Predicted effects of CDR3 substitutions in a nanobody against a KTSC domain-containing protein

The target was a KTSC domain-containing protein from Pseudomonadota; the sequence used may be a single domain of it: MERKIVRRGGIRSAGYDRNSRELEIELDSGAIVRHSGVGEEIARRFLTSAAPASFYKDNIEEEYPARRVR
The binder was a nanobody (VHH) of 119 residues, numbered sequentially along the chain shown rather than by an antibody scheme: QVQLAETGGGLVQPGGARTLSCAASESSLRFMNVGWYRQAPGKPRELVAEIKVDGSTSYGDSLKGRFTISRDNAANTVNLQMNNLAPEDTALYYCNALDESIRGIVGYWGQGTQVTVSS

This is the structural model for those sequences.
Amino acid sequence: MERKIVRRGGIRSAGYDRNSRELEIELDSGAIVRHSGVGEEIARRFLTSAAPASFYKDNIEEEYPARRVR
Amino acid sequence: QVQLAETGGGLVQPGGARTLSCAASESSLRFMNVGWYRQAPGKPRELVAEIKVDGSTSYGDSLKGRFTISRDNAANTVNLQMNNLAPEDTALYYCNALDESIRGIVGYWGQGTQVTVSS
């Protein structure tokens, strides 16, 4: 069966902590990724984005140190 | 774990009406800014309507007068009433919710519900 695009890399939820400056992303798969050093302004732009998966890929995924939490 | 679920989609005839509901599990939407968005095939997502914690609302320019966003705190839903639907309203409709506090910002997105207006 060919793979179908069903929101792979889609984002179910995300949280930003002002004190630690960490952005945590929960993907549709259940995977959780945490980024360090994220400024509040870019986190707010992401969280209010009409297209969060695209914003994440373009502006966050490779710009801020990440580790997989789950 | 908070999850958003959209309901109310389906097939509708031109000129018809639909109410979409965005429901949250395990958290109260009354303390969150909630928005409805839509995406038609081959087009980018666009804002349909937004209702903030203070009750203020805003709408996409082409949707004024036909769509109404409202809260139902007893049911823990945010609803989108859509009237006089046309084929161009065919899209996958999503809700999102933002929970902002002094500590930080948390966002949630639903999977979407399809509205199809026959041509």

All structures and binding outcomes reported here were computed; nothing was measured, and whether any of these designs truly binds is unknown.

The modelled site on the target combined a strand segment, Arg12 to Asp17, with helical residues Arg44, Phe46, Leu47, Thr48 and Pro52. Loop residues, including Ile11, Arg18, Ser49 and Ala50, completed it. The surface therefore offered nonpolar patches, positive charge at Arg18 and Arg44, and exposed backbone.

The binder met this surface mainly through CDR3. Its Leu98 lay against target Leu47 and Thr48, and its Glu100 formed salt bridges with target Arg18 and Arg44. Binder Ser101 and Ile102 hydrogen bonded to Arg18 through their backbones, while Arg103 paired with target Asp17. Backbone hydrogen bonds also joined binder Arg103, Ile105, Gly107 and Trp109 to target Arg18, Tyr16, Ala14 and Arg12. From the framework, Trp109 covered target Ile11, Ser13, Ala14, Leu47 and Pro52, Tyr37 and Arg45 touched Ala50, and Gln1 hydrogen bonded to Glu26.

The first mutant combined S101Y and G104W in CDR3. Ser101 had hydrogen bonded to target Arg18 through its backbone, and Gly104 had made only slight contact with target Tyr16 and Arg18. With S101Y and G104W, the binder was expected to bind less tightly than the starting design, which remained the running best. Neither new side chain was placed reliably in the model, so no new contacts can be cited. Two large aromatic groups in place of two very small residues may have been too bulky here, but the pair does not show which mattered.

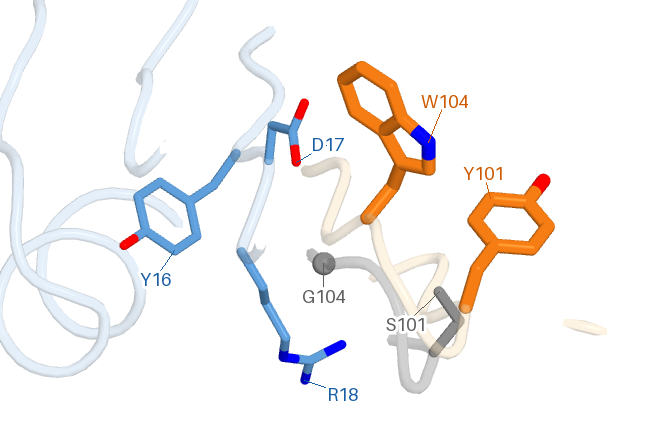
Close-up of S101Y and G104W, with target residues Tyr16, Asp17 and Arg18. Dashes in these pictures mark polar contacts in a single prediction; the text goes by what most predictions agree on, which may be fewer bonds.

The next mutant carried Y108G. Binder Tyr108, near the end of CDR3, had rested against target Ser13. The Y108G variant was predicted to lose affinity for the target, and the running best was unchanged. The position of Gly108 was uncertain in the model. Glycine has no side chain to replace the tyrosine ring, and that lost contact may have contributed in this background.

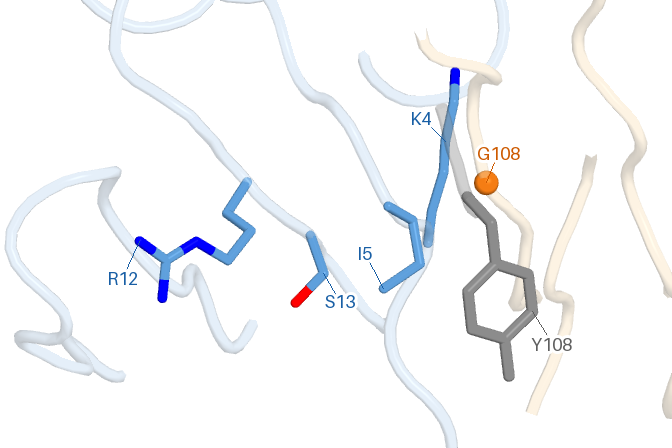
Close-up of Y108G, with target residues Lys4, Ile5, Arg12 and Ser13.

The substitution N96L followed, at the start of CDR3, where binder Asn96 had only grazed target Leu47. N96L appeared strongly detrimental to binding in the prediction, and Asn96 was retained. The leucine could not be located with confidence. Its side chain is nonpolar and cannot hydrogen bond, which may be a handicap at this position.

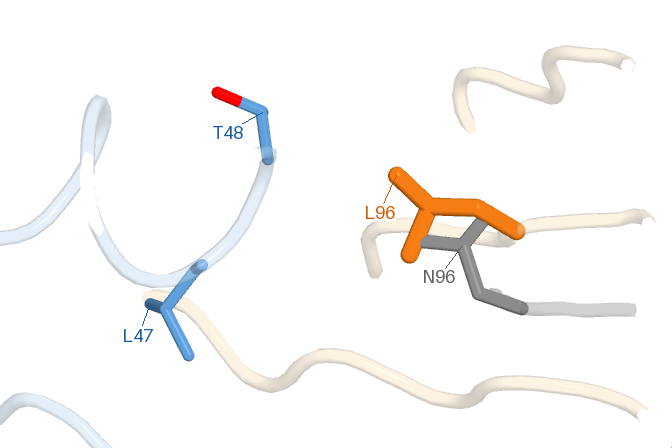
Close-up of N96L, with target residues Leu47 and Thr48.

A double mutant then joined L98Y to Y108E. Binder Leu98 had lain against target Leu47 and Thr48, and Tyr108 against target Ser13. With L98Y and Y108E, the binder was expected to bind far less tightly, so neither substitution was kept. The model gave no dependable placement for either residue. Exchanging a nonpolar side chain for a more polar one, and a neutral one for a charged one, may have suited the site poorly; the two effects cannot be separated.

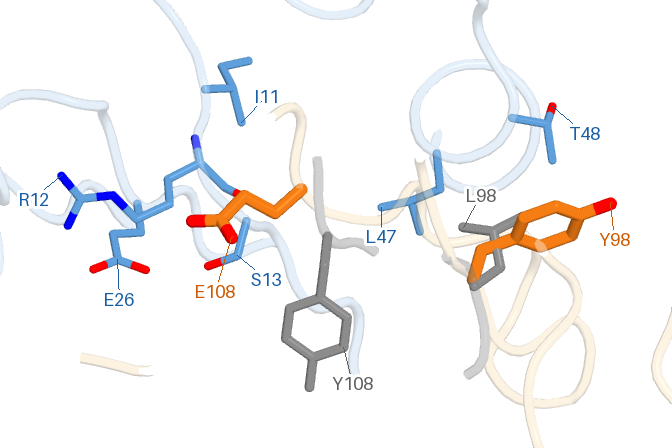
Close-up of L98Y and Y108E, laid onto the earlier design's pose, with target residues Ile11, Arg12, Ser13, Glu26, Leu47 and Thr48.

Another double mutant paired S101D with I105H. Ser101 had supplied a backbone hydrogen bond to target Arg18. Ile105 had shared a backbone-to-backbone hydrogen bond with target Tyr16 and placed its side chain against target Arg44 and Leu47. The S101D and I105H variant was predicted to lose a great deal of affinity, leaving the running best as it was. Neither replacement had a trustworthy modelled position. Histidine is more polar than isoleucine and may have fitted the contact with Leu47 less well, although the contribution of S101D remains unknown.

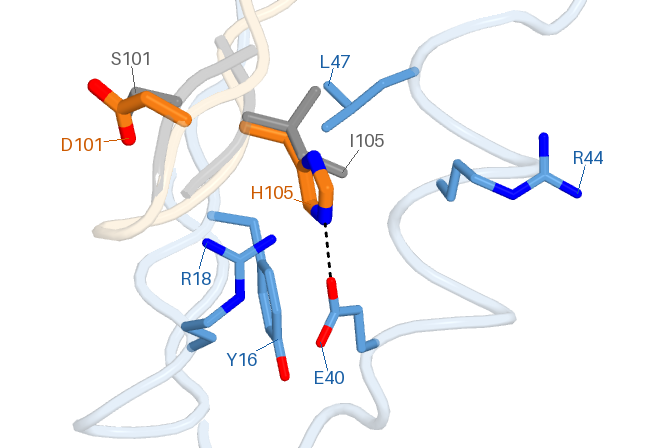
Close-up of S101D and I105H, with target residues Tyr16, Arg18, Glu40, Arg44 and Leu47.

Position 96 was revisited with N96K, again replacing an asparagine that made only slight contact with target Leu47. N96K appeared beneficial to binding in the prediction, and the design carrying it became the running best. The Lys96 side chain formed hydrogen bonds to the target backbone at Leu47 and Thr48, while binder Leu98 gave up its contact with Thr48. The longer, polar lysine side chain probably reached backbone that asparagine had not engaged.

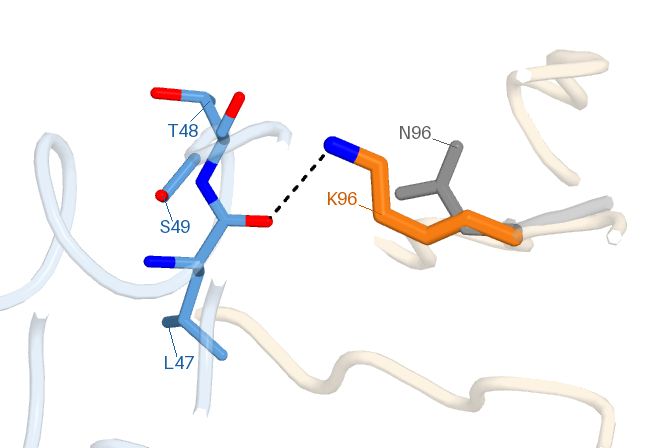
Close-up of N96K, with target residues Leu47, Thr48 and Ser49.

With Lys96 in place, I105L was introduced alone. Ile105 still shared a backbone hydrogen bond with target Tyr16 and lay against target Arg44 and Leu47. With I105L, the binder was expected to bind far less tightly, and Ile105 stayed. The modelled position of Leu105 was too uncertain to read. Leucine and isoleucine are similarly nonpolar, so polarity does not account for the result, and the contacts leave it unexplained.

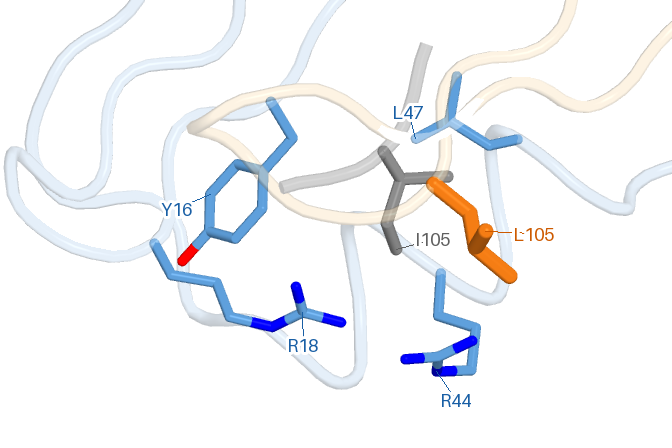
Close-up of I105L, laid onto the earlier design's pose, with target residues Tyr16, Arg18, Arg44 and Leu47.

The following mutant tested G104S. Gly104 sat beside target Tyr16 and Arg18 with little direct contact. The G104S variant was predicted to lose much of its affinity for the target, and glycine was kept. No reliable contacts were available for Ser104. Even this small side chain may have been more than the position could accommodate.

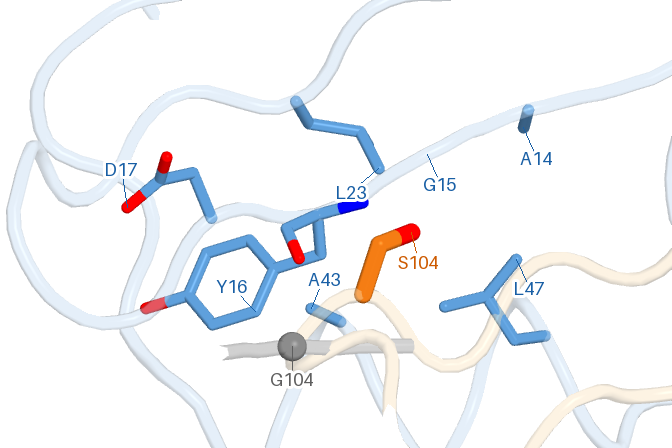
Close-up of G104S, laid onto the earlier design's pose, with target residues Ala14, Gly15, Tyr16, Asp17, Leu23, Ala43 and Leu47.

The substitution E100Q addressed the charged centre of CDR3. Glu100 had formed salt bridges with target Arg18 and Arg44, although it also lay near the like-charged target Glu40. E100Q appeared detrimental to binding in the prediction, and the running best kept its glutamate. Gln100 retained only a hydrogen bond to Arg44, while Lys96 gained one to the backbone of Ser49. Losing the negative charge between two arginines is the likely reason, and the added lysine contact evidently did not compensate.

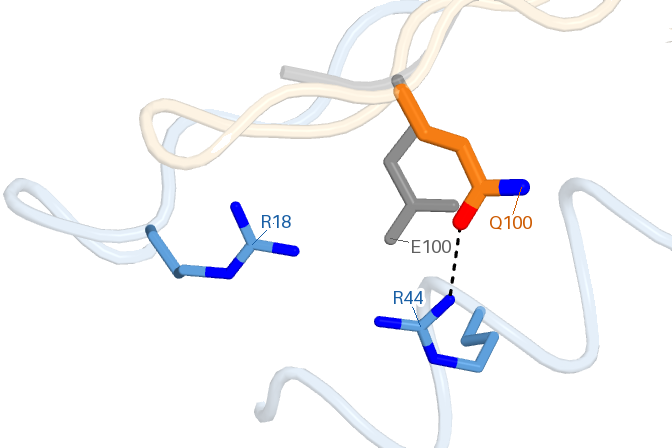
Close-up of E100Q, with target residues Arg18 and Arg44.

Next came G107L. Gly107 had contributed a backbone-to-backbone hydrogen bond with target Ala14. With G107L, the binder was expected to bind far less tightly, and the substitution was dropped. Leu107 kept that hydrogen bond and added nonpolar contact with target Ala14 and Leu47. However, Lys96 lost its hydrogen bonds to the backbone of Leu47 and Thr48, and binder Val106 lost its contact with Gly15. The bulk of leucine may have disturbed these neighbouring interactions.

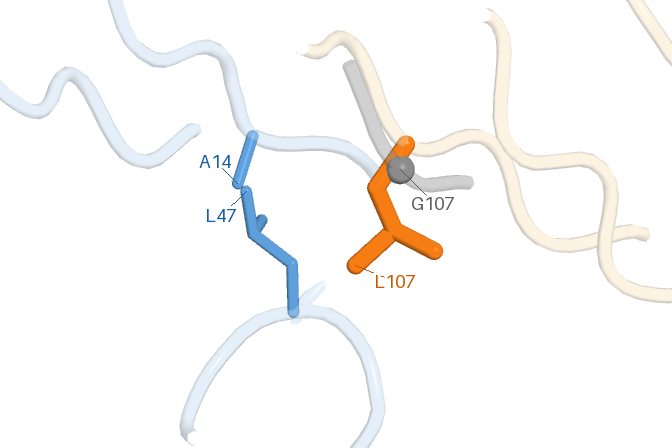
Close-up of G107L, with target residues Ala14 and Leu47.

The substitution S101T was then made by itself. Ser101 had hydrogen bonded to target Arg18 through its backbone. The S101T variant was predicted to lose affinity for the target, and serine was retained. Thr101 kept the same backbone hydrogen bond, so the listed contacts do not explain the decline.

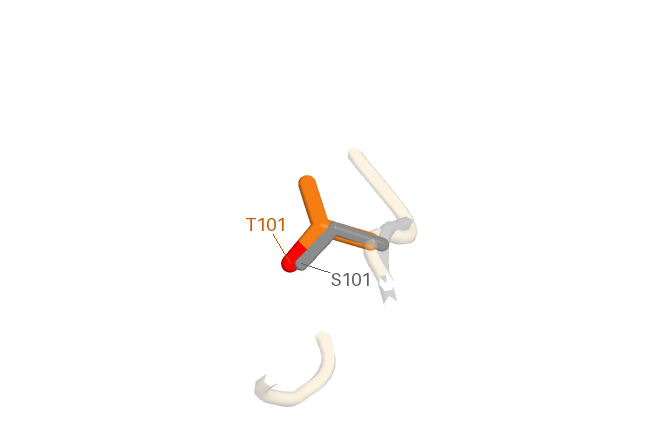
Close-up of S101T; no target residue is close enough to be drawn.

A double mutant combined I105L with G107A. In the running best, Ile105 bonded to the backbone of target Tyr16 and lay against Arg44 and Leu47, while Gly107 bonded to the backbone of Ala14. Together, I105L and G107A appeared beneficial to binding in the prediction, and both were carried forward. The two backbone hydrogen bonds persisted. Leu105 kept its contact with Arg44 but not Leu47, which Ala107 now touched instead. Lys96 also gained contact with Thr48, and Glu100 no longer lay close to Glu40. The small nonpolar alanine may have made up for the Leu47 contact lost at position 105. Since I105L alone had fared very poorly, the benefit belonged to the combination; G107A was not tested alone.

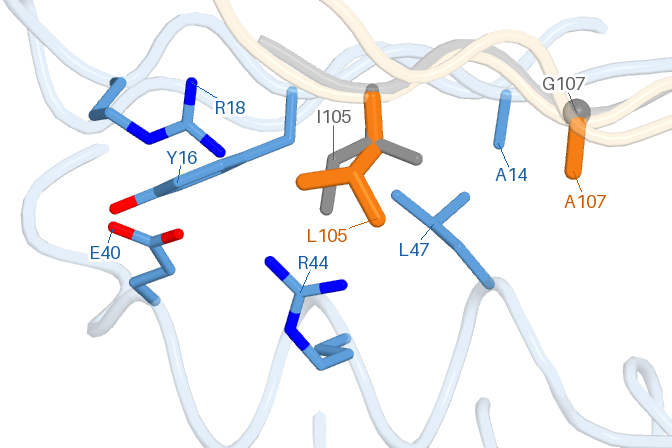
Close-up of I105L and G107A, with target residues Ala14, Tyr16, Arg18, Glu40, Arg44 and Leu47.

The next mutant carried R103Y and G104N. Arg103 had formed a salt bridge with target Asp17 and a backbone-to-backbone hydrogen bond with Arg18; Gly104 had only skimmed Tyr16 and Arg18. With R103Y and G104N, the binder was expected to bind less tightly, and neither change was retained. Tyr103 preserved the backbone hydrogen bond but not the salt bridge, and Asn104 made only marginal contact with Tyr16, Asp17 and Arg18. Loss of the charge pairing is a plausible cause, though G104N may have contributed.

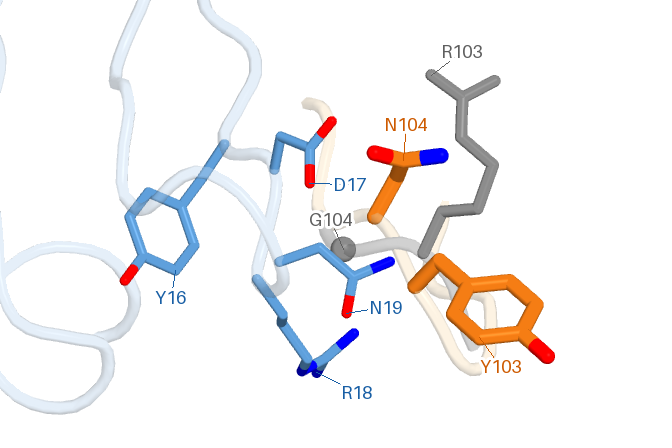
Close-up of R103Y and G104N, with target residues Tyr16, Asp17, Arg18 and Asn19.

The pair S101E and G104Q was then examined. Ser101 had its backbone hydrogen bond to target Arg18, and Gly104 its slight contact with Tyr16 and Arg18. The S101E and G104Q variant was predicted to lose affinity by a large margin, so the running best stood. Neither side chain was positioned convincingly. Both replacements were much larger than the originals, which may have been unfavorable, but their separate effects are unknown.

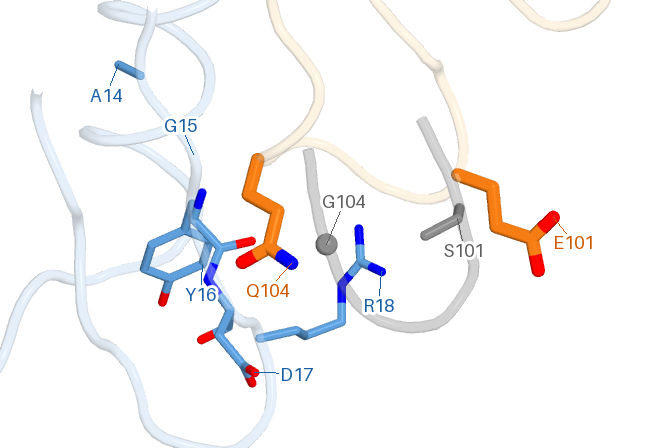
Close-up of S101E and G104Q, laid onto the earlier design's pose, with target residues Ala14, Gly15, Tyr16, Asp17 and Arg18.

The substitution K96M tested the lysine gained earlier, whose side chain hydrogen bonded to the backbone of target Leu47 and Thr48 and also touched Thr48. K96M appeared detrimental to binding in the prediction, and Lys96 was kept. Met96 retained the contact with Thr48 but formed no hydrogen bonds. Methionine is long but uncharged and weakly polar, so the lost hydrogen bonds probably account for the decline.

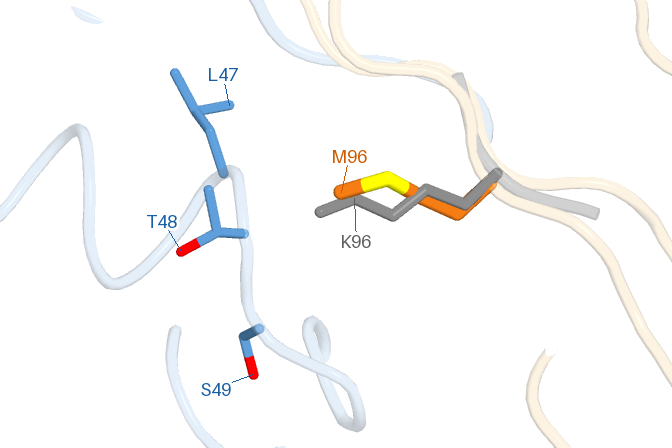
Close-up of K96M, with target residues Leu47, Thr48 and Ser49.

At position 107, A107W replaced an alanine that hydrogen bonded through its backbone to target Ala14 and touched Leu47. With A107W, the binder was expected to bind far less tightly, and alanine remained. The tryptophan had no well-defined modelled position. Its large ring system was probably too big for a place where alanine had been accepted.

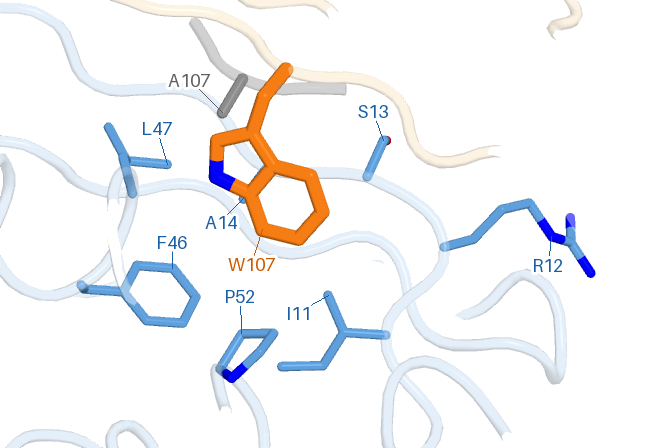
Close-up of A107W, with target residues Ile11, Arg12, Ser13, Ala14, Phe46, Leu47 and Pro52.

The same alanine, with the same contacts to target Ala14 and Leu47, was next replaced through A107E. The A107E variant was predicted to lose affinity heavily, and the running best did not change. Contacts for Glu107 could not be assigned with confidence. A charged side chain is a poor match for nonpolar Leu47, which may explain the result, although glutamate is also larger than alanine.

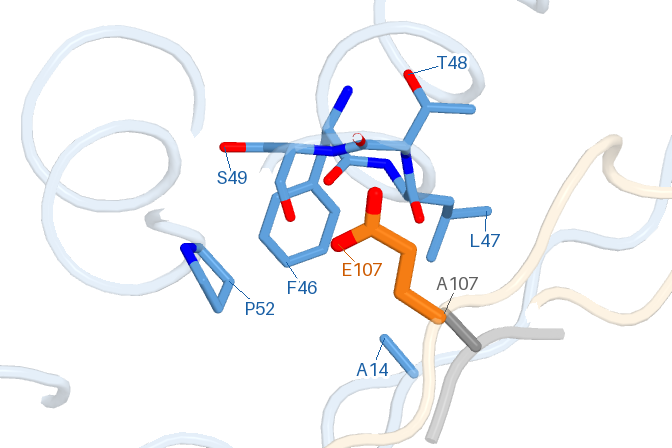
Close-up of A107E, laid onto the earlier design's pose, with target residues Ala14, Phe46, Leu47, Thr48, Ser49 and Pro52.

The substitution K96E reversed the charge at position 96, where lysine bonded to the target backbone at Leu47 and Thr48 and touched the Thr48 side chain. K96E appeared detrimental to binding in the prediction, and lysine was again retained. Glu96 came only marginally near Leu47, Thr48 and Ser49, without a hydrogen bond. The loss of lysine's hydrogen bonds is the likeliest reason.

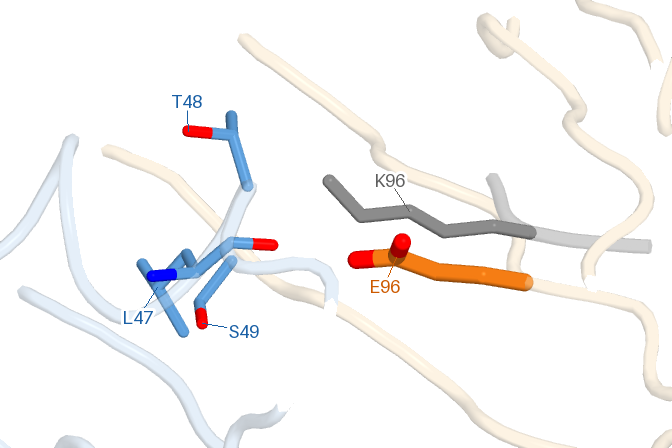
Close-up of K96E, with target residues Leu47, Thr48 and Ser49.

Finally, Y108G was tried again, now alongside Lys96, Leu105 and Ala107. Tyr108 had lain against target Ser13. With Y108G, the binder was expected to bind more tightly, and this mutant became the running best. Gly108 made only faint contact with Arg12 and Ser13. Lys96 gained contact with Ser49, whereas binder Tyr94 lost a hydrogen bond to the backbone of Ala50 and Val106 lost its contact with Gly15. The same substitution had been unfavorable in the starting design, so its effect depended on the background. The contacts, mostly losses, do not explain the reversal.

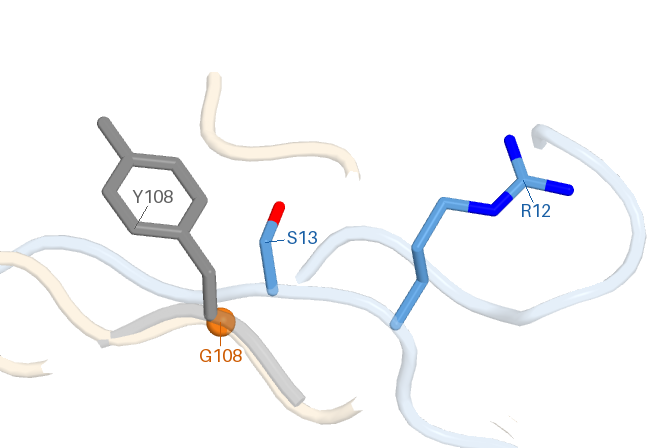
Close-up of Y108G, with target residues Arg12 and Ser13.

The overall best design thus carried N96K, I105L, G107A and Y108G, and was predicted to bind far more tightly than the starting design: QVQLAETGGGLVQPGGARTLSCAASESSLRFMNVGWYRQAPGKPRELVAEIKVDGSTSYGDSLKGRFTISRDNAANTVNLQMNNLAPEDTALYYCKALDESIRGLVAGWGQGTQVTVSS

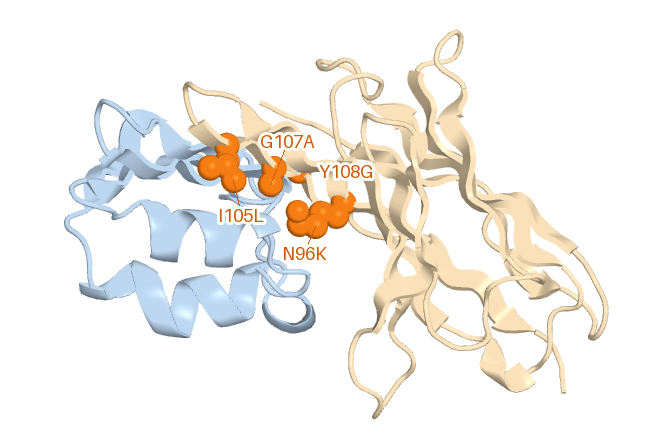
The whole final complex, with the target in pale blue, the binder in pale orange, and the side chains that differ from the start as orange spheres.

For this target, the predictions favored a CDR3 that followed the Arg12 to Arg18 segment with backbone hydrogen bonds while placing selected side chains against the neighbouring helix. Position 96 favored lysine, long and able to hydrogen bond to the backbone near Leu47 and Thr48; leucine, methionine and glutamate all fared worse there. Position 100 favored glutamate, whose negative charge answered Arg18 and Arg44.

Small residues were favored at two further positions. Serine was preferred to threonine at 101, and the larger replacements there failed only in combinations. Glycine was preferred to serine at 104, and no design with a larger residue there improved. At 107, alanine succeeded together with Leu105, whereas leucine, tryptophan and glutamate were strongly unfavorable; bulk and charge are best avoided there.

Other lessons are conditional. Leucine at 105 was favored only with alanine at 107, and glycine at 108 only after the other three substitutions were present. Arg103 is worth keeping provisionally: its replacement was tested only with G104N, and its salt bridge with Asp17 was absent from the final predicted interface. Leu98 lay against Leu47 throughout the confident models, but its one replacement was also paired. Framework Trp109 made broad contact with the nonpolar surface from Ile11 to Pro52 and was never varied, so retaining it is a cautious choice rather than a tested one.